The target is the ribosomal silencing factor RsfS from Chloroflexota, a member of a protein family that keeps the two ribosomal subunits from joining. The site spans a face of beta strands and the helices and loops beside it, and the binder is a 119-residue nanobody.

Target sequence: MNLSPDTRRERRRSLEPAKLAHLIVDLLEEHLAVEIVMLDLREITPLADFFVICTAESNRQTRMLQEIIAEELKKEHNTRPLSTEGEPASGWVLLDYNTVVVHIFSKETRAFYRLEELWKEAPVVLKIQ

Starting nanobody: QVQLQESGGGLVQAGGSLRLSCAASGIPLSNAIAAWYRQTPGKQRERIAIILLRDLAAYVDSVKGRFTISRDDAKNTMYLQMNSLIPEDTAVYYCNLPPPTYRSGEDFWGRGTQVTVSS

Folding the sequences together gives this model.
């Protein structure tokens, strides 16, 4: 018998990864994040289905984007991240929603680390300037 | 304060293997972004492997399939397993933790460990 409680796991099973990633992209775009990229990792690794990568133009915007994503997913989809790493001032914040990992970069930090070059074999689902 | 201590470098024949270690203190590695870089004389330091949350790892093409980055949360240590070494892998290897602050130029670095691959 699968010991996974149906109620505790309902929200993860009911929110399809691609729909979650697109919802996050929509929130980022609505709140003026730039250089938004969605990468499909499903043929690359079993550990995540999608990356969503964007650039925030200030520490304040980074914090706002982080808060809006967390609040919307909690209120409308009963979904919480597994973990959150980095502070807005560090220039690189990760939100781990299990199947979708969100990367919020400052312009400078994105240019320095060039994270997406390490996953260049992953198909680009979308790209918004 | 954050300190990184690298070990495991040395001289090895082509085709051989080495495992580098980066022991961290002052910061837990379990959820940290961490990377290995290397530098040959006359070249800029290059990132060769990165490990993200939940051990999501990626590699540059030149080491993919030969090198493996990992970490042991219980020992707060990151590793680089290097197999099928070739003379072109000769370099000083550095472990790196991106800084917790915005200023990326102040991220944490080990002092480096020399790897020399003889033909």
């Amino acid at each position: 018998m699968n010991l996974s409680p149906d109620t505790r796991r309902e929200r993860r099973r009911s929110l399809e990864p691609a729909k979650l990633a697109h919802l996050i992209v929509d929130l980022l775009e609505e709140h003026l994040a730039v250089e938004i990229v969605m990468l499909d990792l499903r043929e690359i690794t079993p550990l995540a289905d999608f990356f969503v990568i964007c650039t925030a133009e200030s520490n304040r915007q980074t914090r706002m984007l982080q808060e809006i994503i967390a609040e919307e997913l909690k209120k409308e989809h009963n979904t919480r991240p597994l973990s959150t790493e980095g502070e807005p001032a560090s220039g690189w914040v990760l939100l781990d929603y299990n199947t979708v990992v969100v990367h919020i970069f400052s312009k400078e930090t994105r240019a320095f680390y060039r994270l997406e070059e390490l996953w260049k074999e992953a198909p680009v689902v979308l790209k918004i300037q | 304060q954050v300190q990184l201590q690298e070990s495991g470098g040395g001289l090895v024949q082509a085709g051989g293997s080495l495992r580098l270690s980066c022991a961290a203190s002052g910061i837990p590695l379990s959820n940290a972004i961490a990377a290995w870089y290397r530098q040959t004389p006359g070249k800029q330091r290059e990132r060769i492997a990165i490990i993200l949350l939940r051990d999501l790892a990626a590699y540059v093409d030149s080491v993919k399939g030969r090198f493996t980055i990992s970490r042991d949360d219980a020992k707060n240590t990151m590793y680089l397993q290097m197999n099928s070494l070739i003379p072109e892998d000769t370099a000083v290897y550095y472990c790196n933790l991106p800084p917790p602050t915005y200023r990326s130029g102040e991220d944490f670095w080990g002092r480096g460990t020399q790897v020399t691959v003889s033909s």

Residues are numbered sequentially along each chain, not by an antibody scheme. Nothing here was made or tested in a lab: every structure and binding effect is a prediction.

The first trial makes the change I33Y in the binder's CDR1, where isoleucine rests against the target's W92 and L94. I33Y is likely a large setback. Tyrosine reaches the same residues, so contacts alone don't explain the drop, though its ring may be too bulky for this spot.

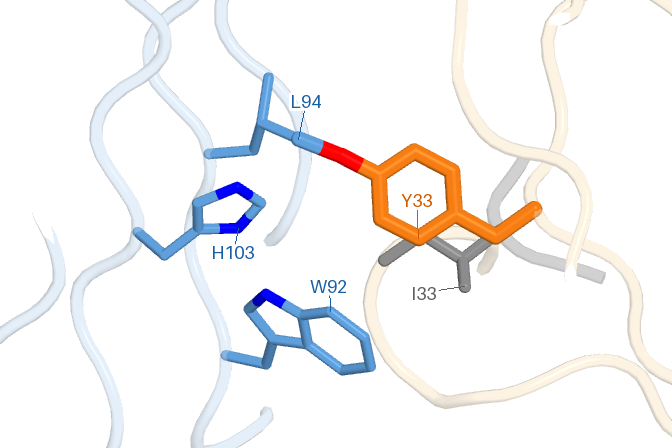
I33Y beside the target's W92, L94 and H103, with the old side chain gray, the new one orange and target residues blue. These views use one predicted model apiece and draw its polar contacts as dashes; the text goes by what most predictions agree on, which may be fewer bonds.

The second trial pairs R54L in CDR2 with P98F in CDR3. The binder's R54 forms a salt bridge with the target's D96 and hydrogen bonds to the backbone of its L47 and N98, while the binder's P98 lies against target Y113. Flagging this pair: probably far looser than the running best, still the starting design. The complex can't be modelled with confidence, so there are no new contacts to read. Leucine cannot supply arginine's polar bonds, but either change could be responsible.

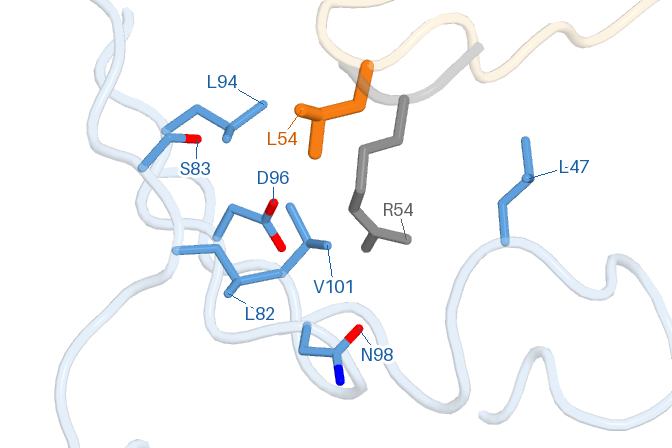
R54L, with target residues including L47, D96 and N98.

The third trial is L56K, at a CDR2 leucine that touches the target's L47 and F51. With the running best as the baseline, L56K lowers predicted affinity. Lysine keeps target L47 but loses F51, and the binder's L52 slips off F51 too. A charged tip probably sits poorly in this greasy patch.

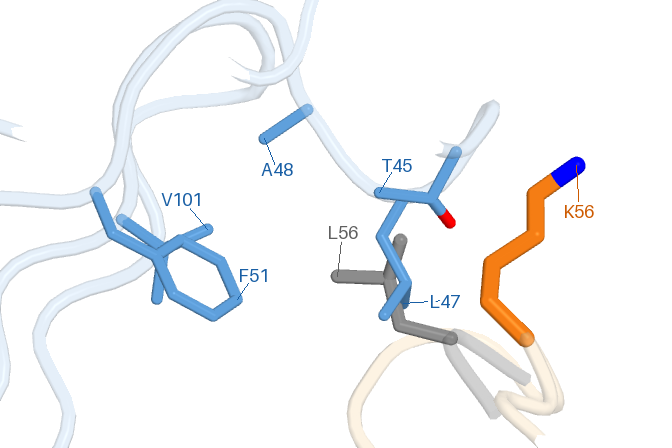
L56K near the target's L47, A48 and F51.

The fourth trial changes the binder's R54 alone, swapping the arginine that bonds to target D96, L47 and N98 for phenylalanine. R54F is likely a large setback. The ring lies against the target's L82 and D96, but the salt bridge and hydrogen bonds are gone. Nonpolar contact appears to be a poor substitute beside an acid and exposed backbone oxygens.

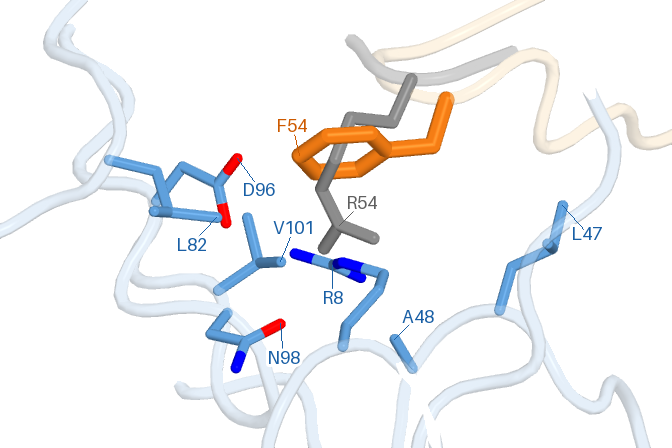
R54F among the target's L47, L82, D96 and N98.

The fifth trial, L56I, puts an isomer in place of the binder leucine that meets target L47 and F51. Flagging L56I: probably tighter than the running best, and it is carried forward. Isoleucine has the same partners, so the contacts don't account for the gain. Branching closer to the backbone may simply fit the patch better.

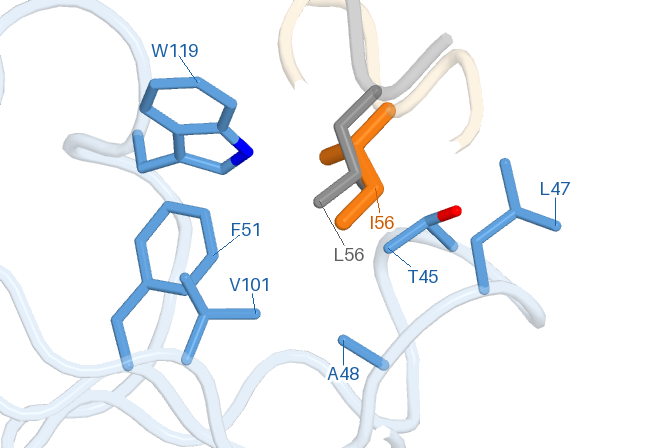
L56I with the target's L47, F51 and W119.

The sixth trial is L52F in CDR2, where leucine sits against the target's F51 and W119. Measured against the running best, L52F is predicted to lower affinity. Phenylalanine trades those partners for target L47 and L115. The binder's I50 also leaves target L118, and its R54 loses the hydrogen bond to target N98. The larger ring seems to shift its neighbors out of place.

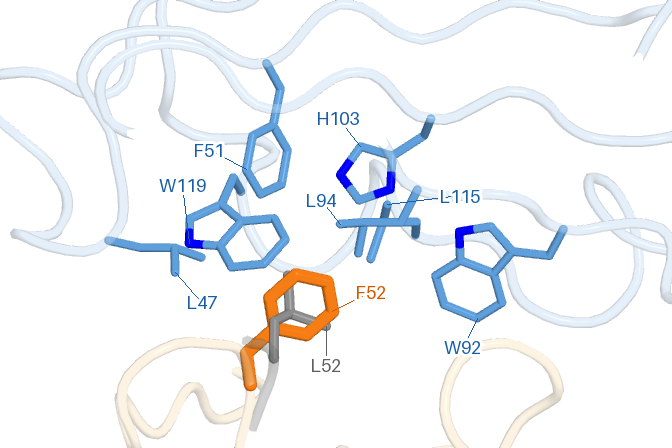
L52F among the target's L47, F51, L115 and W119.

The seventh trial combines L53F in CDR2 with Y102A in CDR3. The leucine covers the target's L94, D96 and V101, and the tyrosine only grazes target S90. The pair is likely a large setback. Phenylalanine keeps the leucine's partners, and alanine makes no lasting contact. Crowding at position 53 is plausible, but the two effects can't be separated.

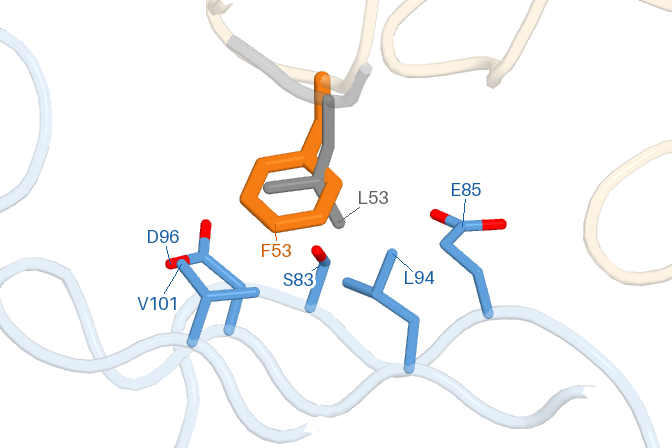
L53F by the target's L94, D96 and V101.

The eighth trial, I56V, trims a carbon from the binder isoleucine that touches target L47 and F51. Flagging I56V: probably looser than the running best. Valine meets the target's P46 and L47 but no longer F51, and the binder's L52 loses F51 as well. Together with the lysine result, this suggests position 56 needs a nonpolar side chain long enough to reach that ring.

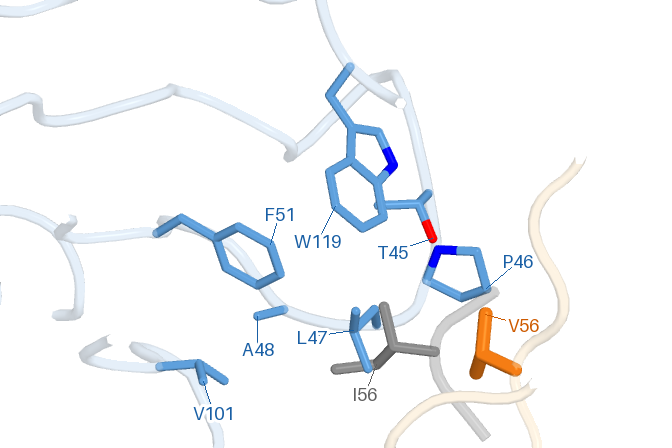
I56V near the target's P46, L47 and F51.

The ninth trial is A58G in CDR2, removing a methyl group that presses on the target's L118 and W119. With the running best as the baseline, A58G raises predicted affinity, and it is kept. Glycine only brushes those residues, and the binder's L53 loses target V101, so added contact isn't the explanation. Perhaps the target helix settles more comfortably with the methyl gone.

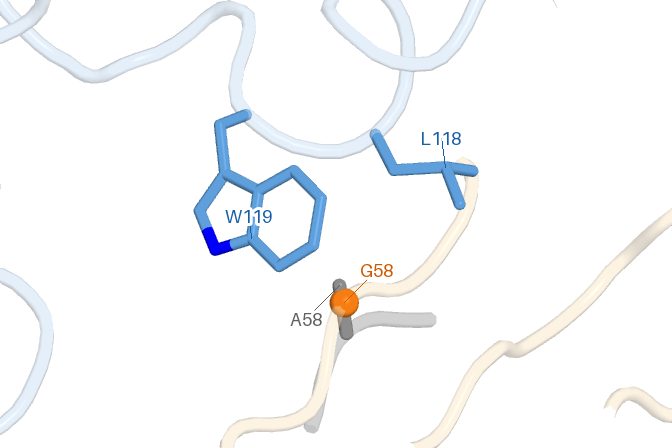
A58G facing the target's L118 and W119.

The tenth trial makes I33L and Y59W together. The binder's I33 touches target W92 and L94, while Y59 in CDR2 just skims target L118. This combination is likely a large setback. Both new side chains keep the old contacts, which leaves the loss unexplained, and it can't be assigned to either change alone.

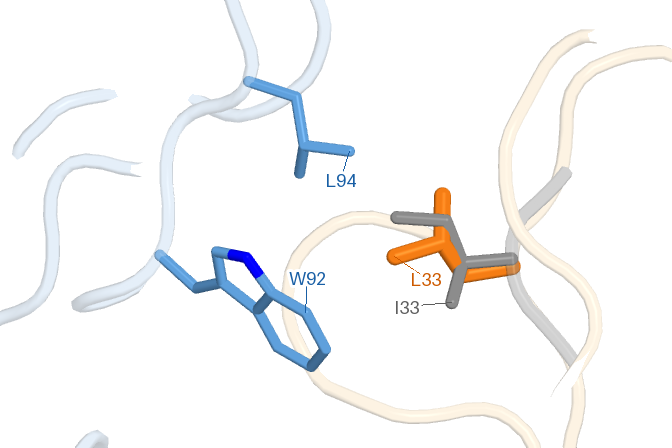
I33L against the target's W92 and L94.

The eleventh trial is T101Y, at a CDR3 threonine with no consistent hold on the target. Flagging T101Y: probably indistinguishable from the running best, which stays as it is. Tyrosine makes only glancing contact with the target's G86 and E87. A ring at the rim of the interface probably buries too little surface to matter.

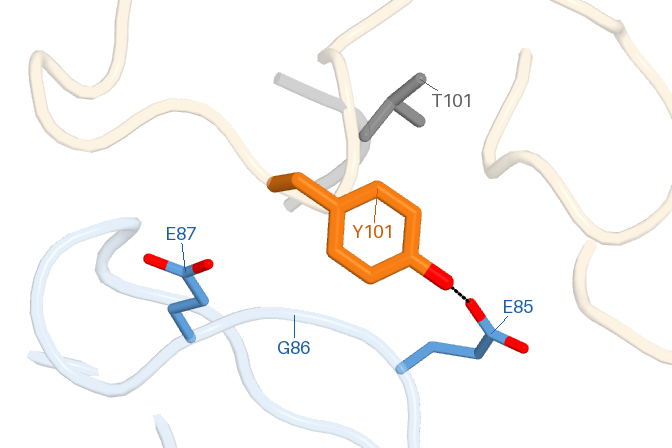
T101Y near the target's E85, G86 and E87, with the old binder laid onto the new pose.

The twelfth trial, I33V, shortens the binder isoleucine that lies on target W92 and L94. Relative to the running best, I33V raises predicted affinity, and it is carried forward. Valine keeps both partners, and the binder's R54 now nestles against target D96. Given the tyrosine result, space here looks limited, and a smaller side chain may let nearby residues seat better.

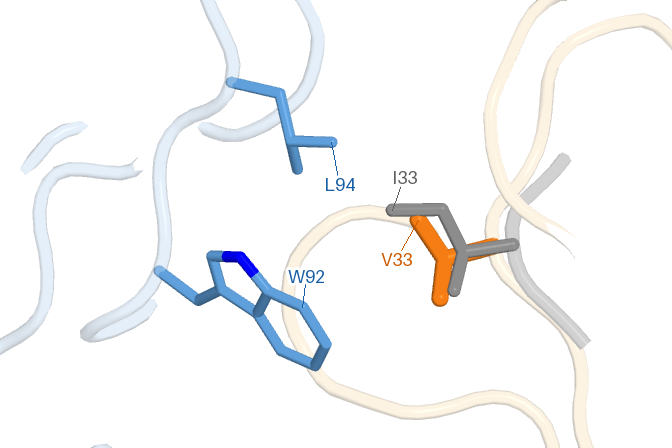
I33V against the target's W92 and L94.

The thirteenth trial is P100L in CDR3. This proline rests on the target's W92 and L94, and its backbone hydrogen bonds to that of target G86. P100L is likely a setback. Leucine keeps the hydrogen bond and W92 but swaps L94 for E85. The binder's V33 also loses target L94, and R54 fits less closely against target D96. Proline's compact ring may suit this strand face better.

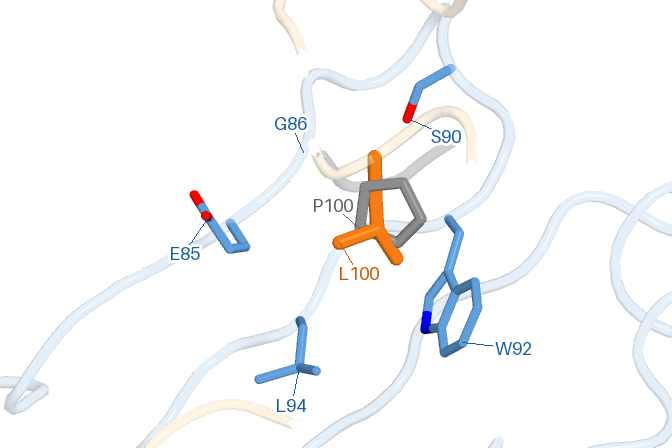
P100L with the target's E85, G86, W92 and L94.

The fourteenth trial is N31L in CDR1, where asparagine hydrogen bonds to the target's S83 and E85. Flagging N31L: probably looser than the running best. Leucine is similar in size but hardly reaches E85, and its side chain cannot form hydrogen bonds. Losing a polar match for this polar edge is the likely cost.

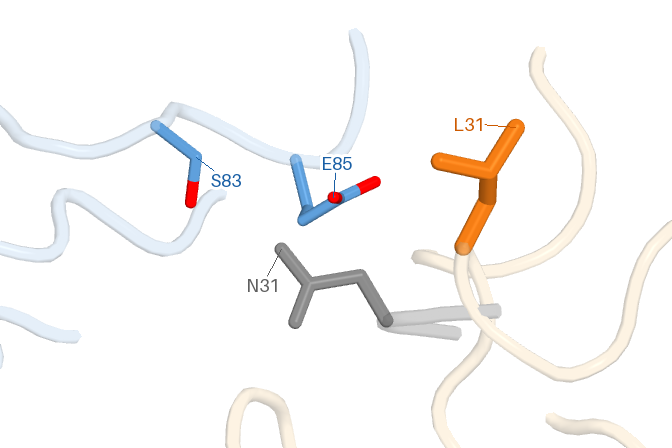
N31L beside the target's S83 and E85.

The fifteenth trial, P98I, replaces the CDR3 proline that now touches both W92 and Y113 on the target. With the running best as the baseline, P98I sharply lowers predicted affinity. Isoleucine holds only Y113. The binder's P99 also leaves target S90, and its D107 loses a hydrogen bond to target Y113. These knock-on losses suggest that the proline helps set the loop's shape.

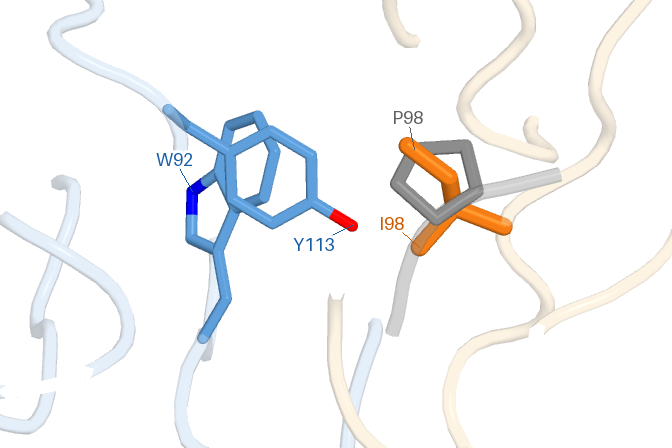
P98I with the target's W92 and Y113.

The sixteenth trial pairs L53P with Y102S. The binder's L53 contacts target L94, D96 and V101, and its Y102 lightly touches target S90. The pair is likely an improvement, and both changes are kept. Proline contacts only L94, while serine still skims S90. In CDR3, P99 gains target W92 and P100 gains target E85, though the binder's V33 and P100 lose L94. Smaller side chains may let the loops resettle, but neither change can be credited alone.

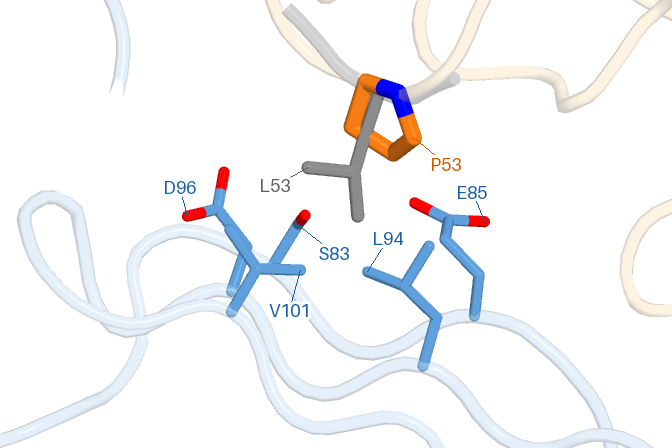
L53P by the target's L94, D96 and V101.

The seventeenth trial is P99D, at a CDR3 proline lying against the target's S90, W92 and Y113. Flagging P99D: probably looser than the running best. Aspartate retains only a faint touch on S90, and the binder's P100 comes away from target E85 and W92. A negative charge is probably unwelcome among aromatic rings and near the target's glutamates.

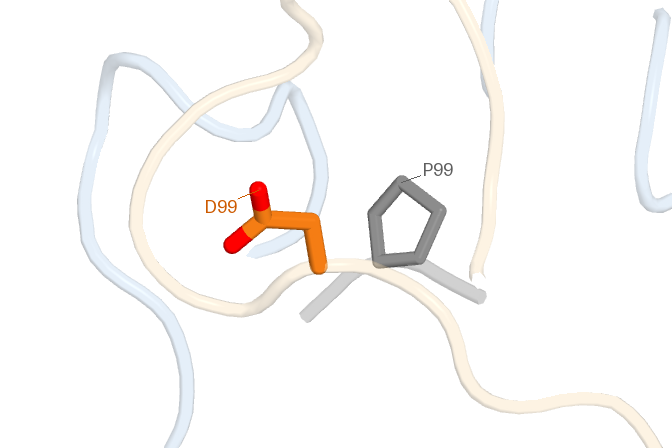
P99D with the old binder laid onto the new pose, and no target residue close enough to be drawn.

The eighteenth trial, P99G, removes the same proline ring from its place against target S90, W92 and Y113. With the running best as the baseline, P99G leaves predicted affinity about level, and it is not kept. Glycine's backbone hydrogen bonds to target Y113, and the binder's D107 now leans on that ring too. These contacts may offset the lost packing, which suggests aspartate's problem was its own side chain more than the missing proline.

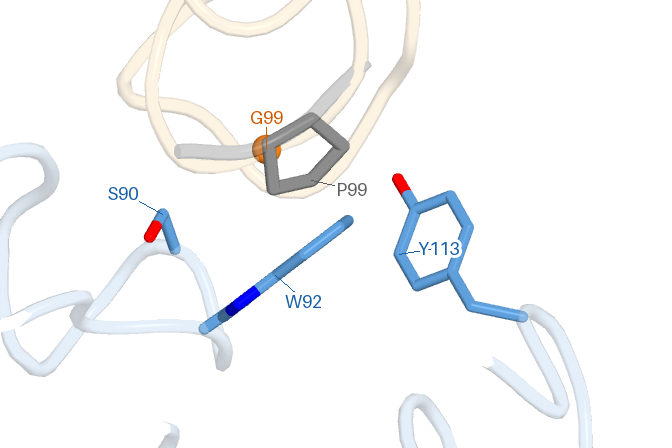
P99G with the target's S90, W92 and Y113.

The best design overall comes from the sixteenth trial and carries I33V, L53P, L56I, A58G and Y102S. It is predicted to bind far better than the start, with a confidently modelled interface.

Final nanobody: QVQLQESGGGLVQAGGSLRLSCAASGIPLSNAVAAWYRQTPGKQRERIAIILPRDIAGYVDSVKGRFTISRDDAKNTMYLQMNSLIPEDTAVYYCNLPPPTSRSGEDFWGRGTQVTVSS

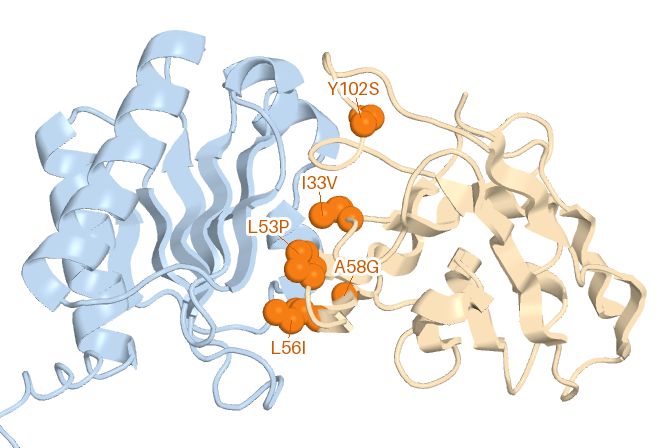
The whole final complex, with the target pale blue, the binder pale orange and side chains that differ from the start as orange spheres.

On this target, the predictions favor a close fit over added bulk. In the binder's CDR2, they favor arginine at 54 to pair with target D96 and bond to the nearby backbone. The nonpolar patch of target L47, F51 and W119 is best served by leucine at binder position 52 and isoleucine at 56. Small residues do well nearby: valine at 33, glycine at 58, and proline at 53, which was tried only alongside serine at 102.

In CDR3, the predictions favor prolines at 98 and 100, against target Y113 and W92 respectively, with proline or glycine between them. In CDR1, they prefer asparagine to leucine at 31, by the target's polar edge. The binder's R47, I50, R103 and D107 also support the final interface, at the target's Y113, R114, L118, W119 and E87, though none was varied.

The changes to avoid, by these predictions, are aromatic rings at binder positions 33, 52 and 54, lysine or the shorter valine at 56, aspartate at 99, and larger aliphatic side chains in place of the prolines at 98 and 100.